# Nanobody substitutions against a DUF3870 domain-containing protein

An aspartate sits near the end of a helix in the target, a DUF3870 domain-containing protein from Eubacteriales, just before the chain finishes in a short loop. The starting nanobody is modelled against this helix and tail. All structures and outcomes here come from computer prediction, and none is measured.

Target sequence, possibly one domain of the protein: MGYLEKNDYVLVSGFAQTPKGTPLNEMYKHIGVQLLVDRKSNRIIKSDFSVISSLTKEVLQDLVQGYCIDEPFGNLENKIKKHMSIPSLGAVLQAIKSAIDRYKDTFKVL

Starting nanobody: QVQLVESGGGLVQPGRSLRLSCAASGYTVSSYANAWYRQAPGKQRELVASINALGSTYYADSVKGRFTISRDNGKNTVYLQMNSLKPEDTAVYYCNVFRGDYWGQGTQVTVSS

The predicted pose of the binder on its target:
Amino acid sequence: MGYLEKNDYVLVSGFAQTPKGTPLNEMYKHIGVQLLVDRKSNRIIKSDFSVISSLTKEVLQDLVQGYCIDEPFGNLENKIKKHMSIPSLGAVLQAIKSAIDRYKDTFKVL
Amino acid sequence: QVQLVESGGGLVQPGRSLRLSCAASGYTVSSYANAWYRQAPGKQRELVASINALGSTYYADSVKGRFTISRDNGKNTVYLQMNSLKPEDTAVYYCNVFRGDYWGQGTQVTVSS
């Protein structure tokens, strides 16, 4: 938590329903995403994902690291799709978008 | 389920004031960013003012110092106080939430001698 005392970072969360009829949906009804965002740069500093595989989580964390929320979401969506093919990808993308929208609704005026 | 109902528009002389209201249902106004847009005939809809969940505000340069966005959480209503109205402010005014997913029907403001 030292980051929060020295930086203008905020934590936002987003969720999406997992695809029905998948192993993930049998274990989790929703995917959760947490984003730590620097309000000064609007960039994602750290992230966490409620996905089963730690490898999937690590890849997602790497792909979203440093993304500027001012960019069109399609840029991030395309980057992720270019590097991943998983059954829950749609839910992951929806959860990320939801977290980004929460950030914008709370901390941005434009 | 989300509904936004604008009111308070009308015909006024230059220099006068109007207060627009946006009565919201289906969500809590204090939890989201809410905005006022306007559209004059033949022009693109433009952002006039916004207020985020923390209460921070934005105003277009053309209305800064004259217009004030606010909300009353008890009435679940967003307001636009429009002072020192000019003919250039003539437009249909729309309130908006969920970053453009939901719009009211609009209320006409006409500023004319």
């Amino acid at each position: 938590m030292g980051y929060l005392e020295k930086n203008d970072y905020v934590l936002v969360s987003g969720f999406a329903q997992t695809p029905k009829g998948t192993p993930l949906n049998e274990m989790y009804k929703h995917i959760g995403v947490q984003l730590l965002v620097d309000r000064k740069s609007n960039r994602i500093i750290k992230s966490d994902f409620s996905v089963i595989s730690s490898l999937t989580k690590e890849v997602l964390q790497d792909l979203v690291q440093g993304y500027c929320i001012d960019e069109p979401f399609g840029n991030l969506e395309n980057k992720i799709k270019k590097h991943m093919s998983i059954p829950s990808l749609g839910a992951v993308l929806q959860a990320i978008k939801s977290a980004i929208d929460r950030y914008k609704d709370t901390f941005k005026v434009l | 389920q989300v509904q936004l109902v604008e009111s308070g528009g009308g015909l006024v002389q230059p220099g006068r004031s109007l207060r627009l209201s946006c009565a919201a249902s289906g969500y809590t106004v204090s939890s989201y960013a809410n905005a006022w847009y306007r559209q004059a005939p033949g022009k693109q809809r433009e952002l006039v003012a916004s207020i985020n969940a923390l209460g921070s505000t934005y105003y277009a340069d053309s209305v800064k110092g004259r217009f004030t966005i606010s909300r009353d959480n008890g009435k679940n209503t967003v307001y636009l106080q429009m002072n020192s109205l000019k003919p250039e402010d003539t437009a249909v005014y729309y309130c908006n939430v969920f970053r453009g997913d939901y719009w009211g029907q609009g209320t006409q403001v006409t500023v004319s001698s």

Numbering runs sequentially along each chain, without an antibody scheme. The aspartate is D105, and the target's site spans D101 to F107 in the helix and K108 to L110 in the tail. Residues numbered below 100 are the nanobody's unless stated otherwise. Each step modifies the parent, meaning the best design so far.

## Step 1: A to G at position 33

A33, in CDR1, rests against the target's D105. The glycine variant ranks lower and is dropped. It has no reliable pose, so the cause is uncertain, but this parent may depend on the methyl group or on alanine's stiffer backbone.

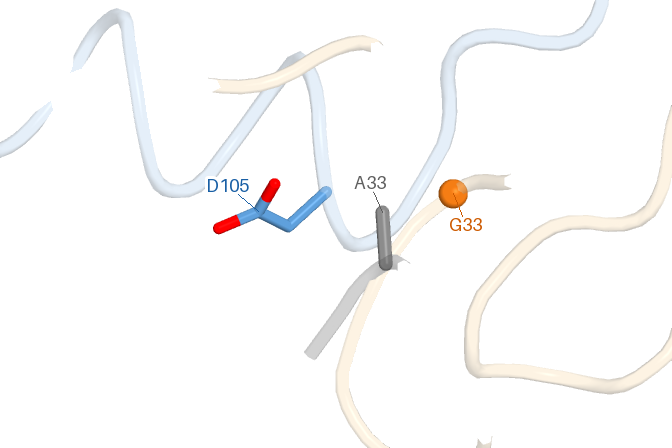
A to G at position 33 beside target D105, with the old side chain gray, the new one orange and target residues blue. These views use one predicted model apiece and draw its polar contacts as dashes; the text goes by what most predictions agree on, which may be fewer bonds.

## Step 2: Y to R at position 32

Y32, also in CDR1, lies against D105. Arginine comes out ahead in the prediction, and this variant becomes the parent.

R32 keeps the packing and adds a salt bridge to D105, a charge pairing that tyrosine cannot offer and the likely source of the gain. Elsewhere, F98 now meets V109 and L110, while N52 gains contact with V109 and loses its hydrogen bond to the K108 backbone.

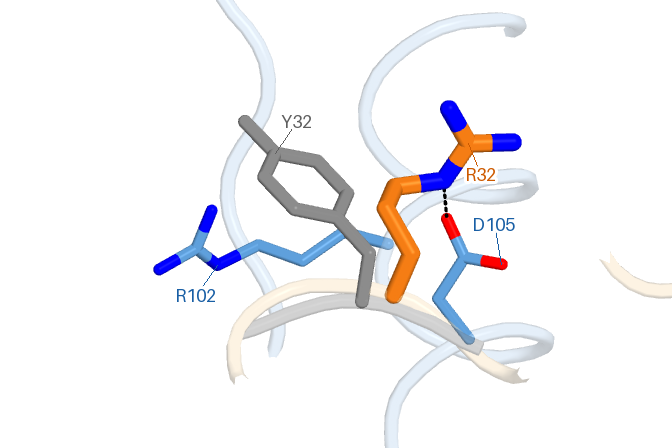
Y to R at position 32, with target R102 and D105.

## Step 3: S to A at position 50, L to W at position 54, F to Y at position 98

In CDR2, S50 hydrogen-bonds to the V109 backbone and L54 touches T106 and F107. In CDR3, F98 lies against V109 and L110. The triple variant ranks far lower, so the parent stays.

No dependable pose emerges. Losing the serine hydroxyl, crowding the helix with tryptophan or adding a hydroxyl beside nonpolar residues could each contribute, and this step cannot separate them.

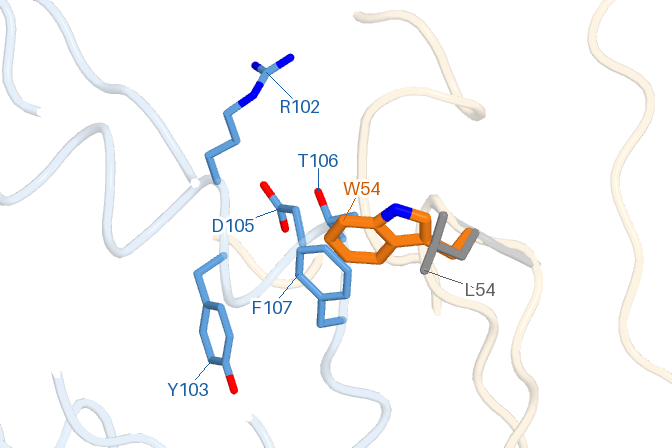
L to W at position 54, overlaid on the parent's pose, with target R102, Y103, D105, T106 and F107.

## Step 4: Y to H at position 58

Y58, in CDR2, covers V109 and L110. Histidine comes out behind and is not kept.

H58 reaches only V109, suggesting that the smaller, more polar ring covers the hydrophobic tail less well. R99 also shifts, gaining a salt bridge to D105 and leaving the like-charged K108, but losing its hydrogen bond to the L110 backbone.

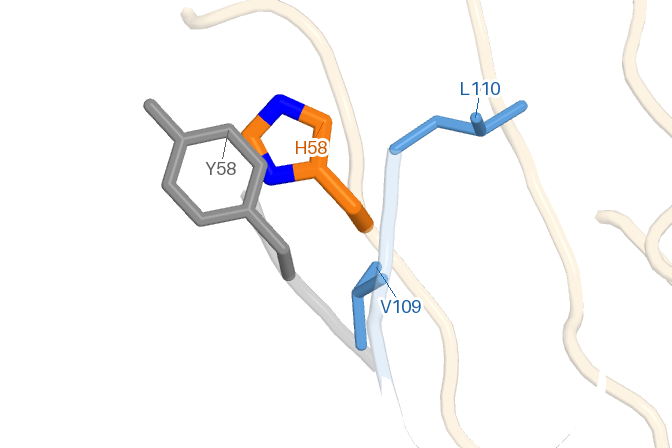
Y to H at position 58, with target V109 and L110.

## Step 5: S to A at position 31

S31, in CDR1, only grazes D105. The alanine variant ranks about level with the parent, which is retained. A31 makes the same faint contact, so the serine hydroxyl seems to add little here.

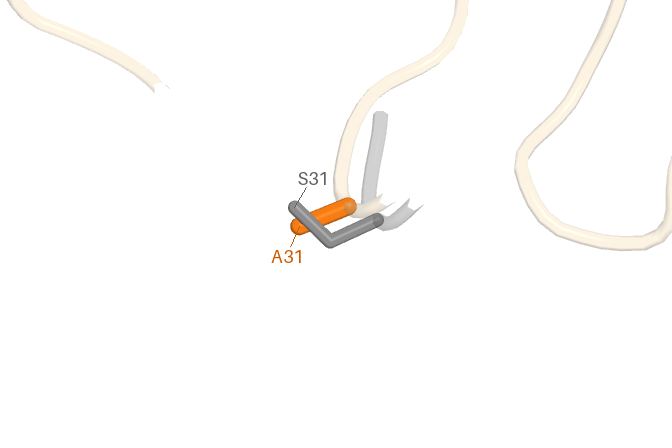
S to A at position 31, with no target residue near enough to draw.

## Step 6: S to G at position 31, L to I at position 54, F to W at position 98

S31 brushes D105, L54 contacts T106 and F107, and F98 meets V109 and L110. The combination ranks higher, and all three substitutions are carried forward.

G31 still only skims D105, and I54 touches F107 alone. The larger ring of W98 spans K104, K108, V109 and L110. Framework residue L47 now reaches L110, and N52 trades contact with V109 for packing on F107 and a hydrogen bond to the K108 backbone. R99 moves away from K108 and loses its bond to L110. Broader coverage of the tail may help, but no single substitution can take the credit.

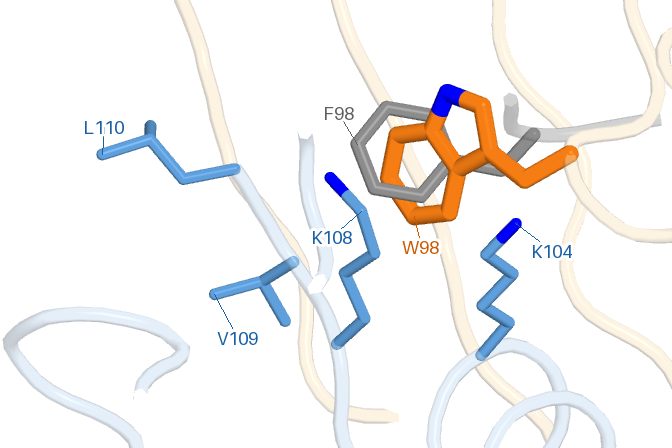
F to W at position 98, with the old binder overlaid on the new pose beside target K104, K108, V109 and L110.

## Step 7: R to Y at position 32

R32 packs against D105 and forms a salt bridge with it. Restoring tyrosine puts the design behind in the prediction, so arginine stays.

Y32 keeps the packing without the charge pair, and the contacts of L47 with L110 and W98 with K104 disappear. Together with step 2, this suggests that the salt bridge helps in both backgrounds.

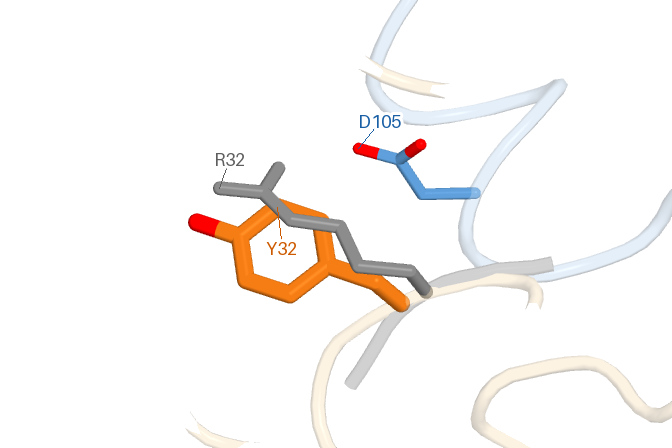
R to Y at position 32, with target D105.

## Step 8: I to L at position 54

I54 rests on F107. With leucine restored, the design ranks lower and is set aside.

L54 touches both T106 and F107, but N52 loses its packing and backbone hydrogen bond with F107. In this parent, isoleucine's branching close to the backbone may help seat the neighboring asparagine.

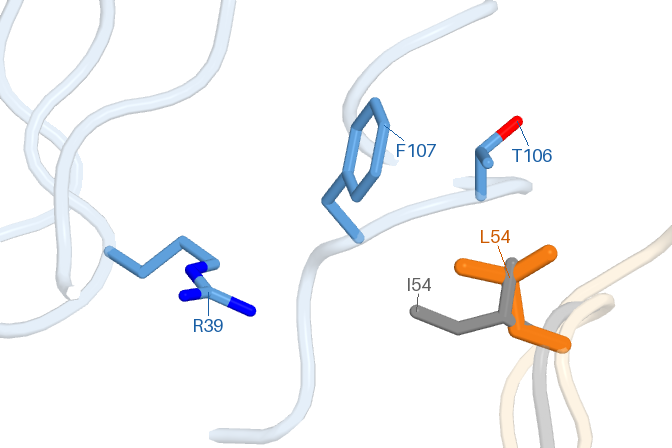
I to L at position 54, with the target's R39, T106 and F107.

## Step 9: N to G at position 52

N52, in CDR2, hydrogen-bonds to the backbone of T106, F107 and K108 and packs against T106 and F107. Glycine comes out far behind and is discarded.

The prediction finds no convincing pose. Backbone groups at the end of a helix lack their usual helical partners, and an asparagine amide can supply them. Removing it probably takes away a central anchor.

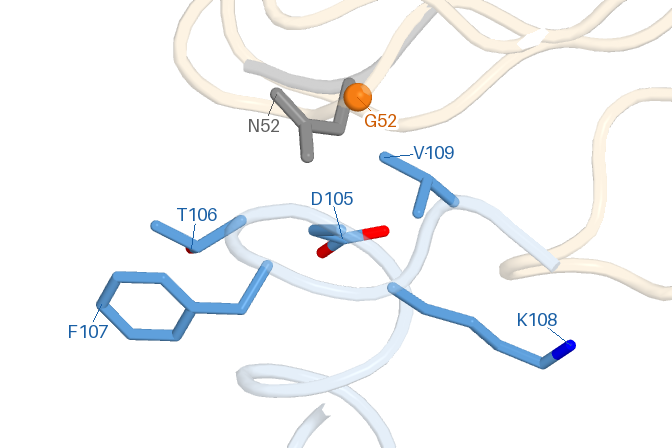
N to G at position 52, overlaid on the parent's pose, with target D105 through V109.

## Step 10: R to N at position 32, Y to E at position 58, R to K at position 99

R32 pairs with D105, and Y58 covers V109 and L110. R99, in CDR3, lies against D101 and D105 and forms a salt bridge with the latter. This variant ranks far lower, leaving the parent in place.

Its pose is unresolved. Asparagine removes a positive charge, glutamate brings a negative one to the hydrophobic tail, and lysine offers fewer hydrogen bonds than arginine. Their individual costs are unknown.

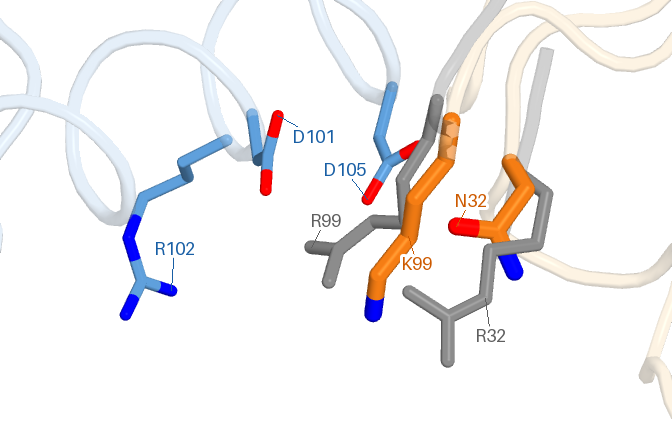
R to K at position 99 and R to N at position 32, overlaid on the parent's pose, with target D101, R102 and D105.

## Step 11: A to G at position 33

A33 still sits against D105. Glycine ranks higher this time and enters the new parent.

G33 only lightly touches K104 and D105, which does not explain the gain. The same substitution ranks lower in step 1, before the changes at positions 31, 32, 54 and 98. With those in place, extra room or flexibility may let CDR1 settle better around the aspartate.

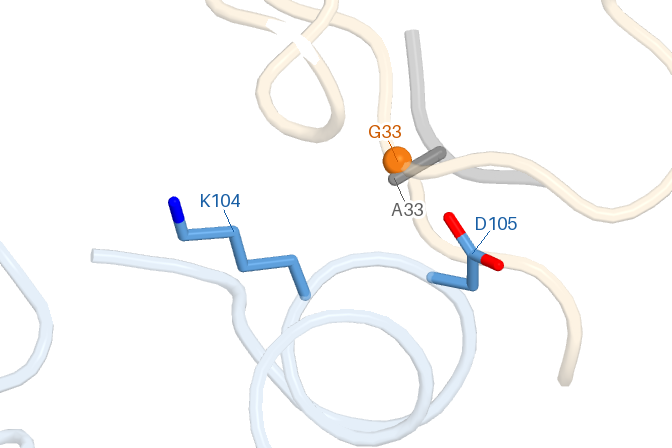
A to G at position 33, with target K104 and D105.

## Step 12: I to L at position 54

I54 contacts F107, now in a parent carrying G33. Leucine makes little difference to the ranking, and isoleucine is retained.

L54 again touches T106 and F107, but N52 keeps its contacts this time. Isoleucine's advantage in step 8 therefore appears to depend on the rest of the nanobody.

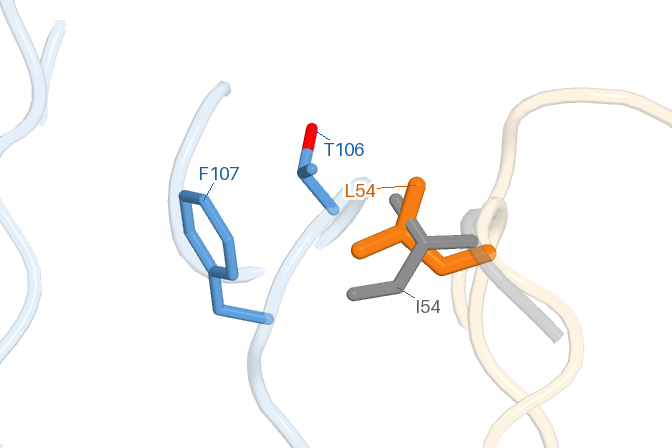
I to L at position 54, with target T106 and F107.

## Step 13: A to S at position 53

A53, in CDR2, makes a backbone-to-backbone hydrogen bond with D105. Serine comes out roughly even and is not adopted.

S53 preserves that bond and adds another to the D105 backbone. The new bond may do no more than repay the cost of drawing a hydroxyl away from water.

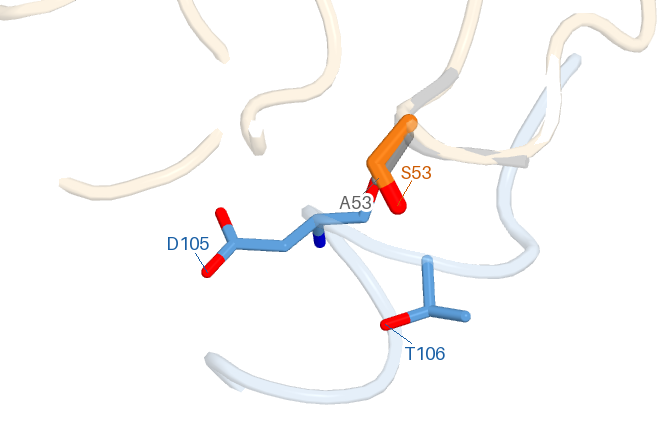
A to S at position 53, with target D105 and T106.

## Step 14: G to A at position 31

G31 makes only glancing contact with D105. The alanine variant falls far behind in the prediction, so glycine remains.

A31 has no consistent contact with the target. L47 loses L110, W98 loses K104 and N52 loses its bond to K108, although N52 now touches V109 and A53 touches T106. Since alanine and serine rank alike in step 5, the present loop may need a backbone shape that glycine adopts more easily.

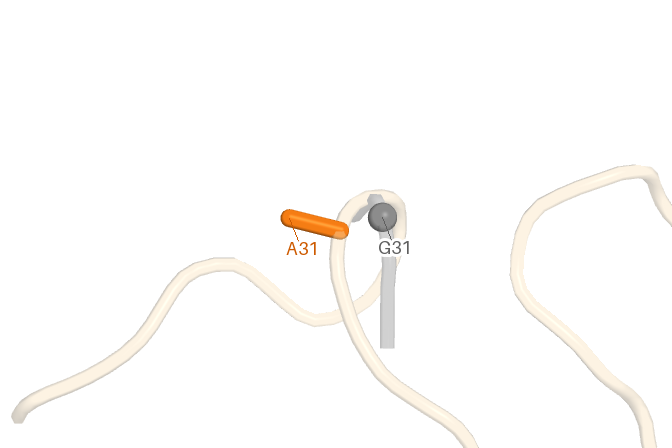
G to A at position 31, with the old binder overlaid on the new pose and no target residue near enough to draw.

## Step 15: S to D at position 50

S50 hydrogen-bonds to the V109 backbone. With aspartate, the design ranks far lower and is dropped.

No trustworthy pose results. A larger, charged side chain probably fits poorly against the hydrophobic tail, and a carboxylate cannot replace the hydroxyl as a hydrogen-bond donor.

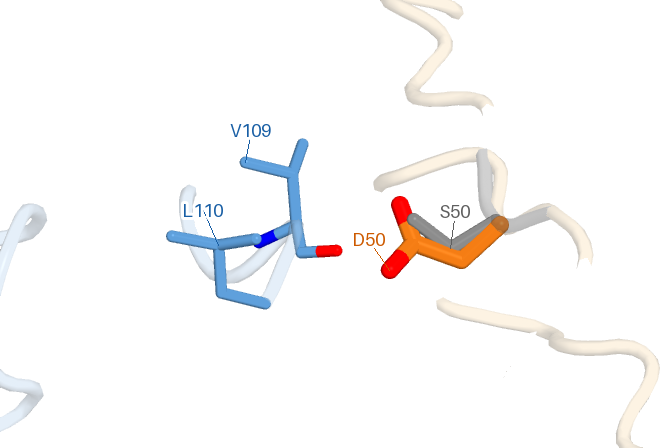
S to D at position 50, overlaid on the parent's pose, with target V109 and L110.

## Step 16: I to G at position 54

I54 lies against F107. Glycine comes out behind, and the parent stands.

G54 has no lasting contact with the target, while N52 loses its packing on F107 and its bonds to the F107 and K108 backbone. A medium-sized hydrophobic side chain here seems both to cover F107 and to support N52.

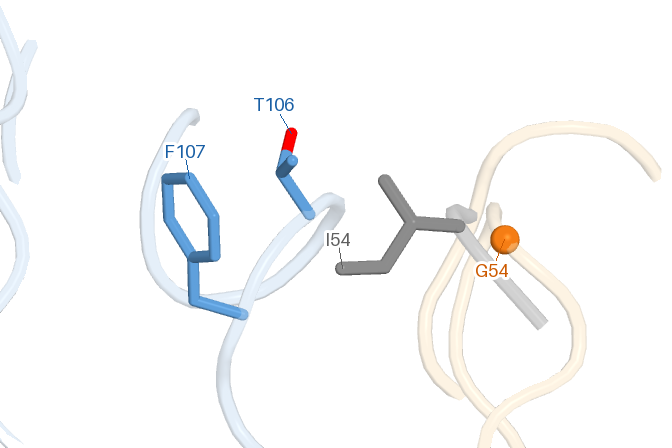
I to G at position 54, with target T106 and F107.

## The final design

The best design is the step 11 variant, which carries G31, R32, G33, I54 and W98. It ranks far higher than the start, and its predicted interface is moderately confident. Whether it really binds is unknown.

Final sequence: QVQLVESGGGLVQPGRSLRLSCAASGYTVSGRGNAWYRQAPGKQRELVASINAIGSTYYADSVKGRFTISRDNGKNTVYLQMNSLKPEDTAVYYCNVWRGDYWGQGTQVTVSS

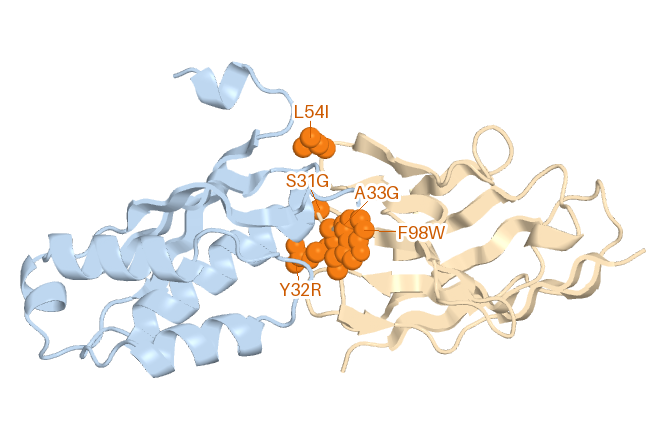
The whole final complex, with the target pale blue, the nanobody pale orange and side chains that differ from the start as orange spheres.

## What this target wants from a binder

The predictions favor positive charge facing the helix's aspartates. R32 pairs with D105 and R99 with both D101 and D105, although only position 32 is tested alone. They also favor small, neutral hydrogen-bonding groups along the target's backbone: N52 at T106 through K108, and S50 at V109. Position 53 bonds to D105 through its own backbone and accepts alanine or serine.

Nonpolar surfaces complete the modelled interface. Isoleucine, or leucine in the final background, covers F107 from position 54. Y58 covers V109 and L110, L47 meets L110, and W98 lies across K104, K108 and V109, though tryptophan's own contribution is never isolated.

Glycines at positions 31 and 33 are favored in the final design, but the one at 33 ranks lower in the starting sequence, so it should not be transferred alone. The predictions argue against aspartate at 50, glycine at 52 or 54, histidine at 58, tyrosine at 32 and, in the final CDR1, alanine at 31.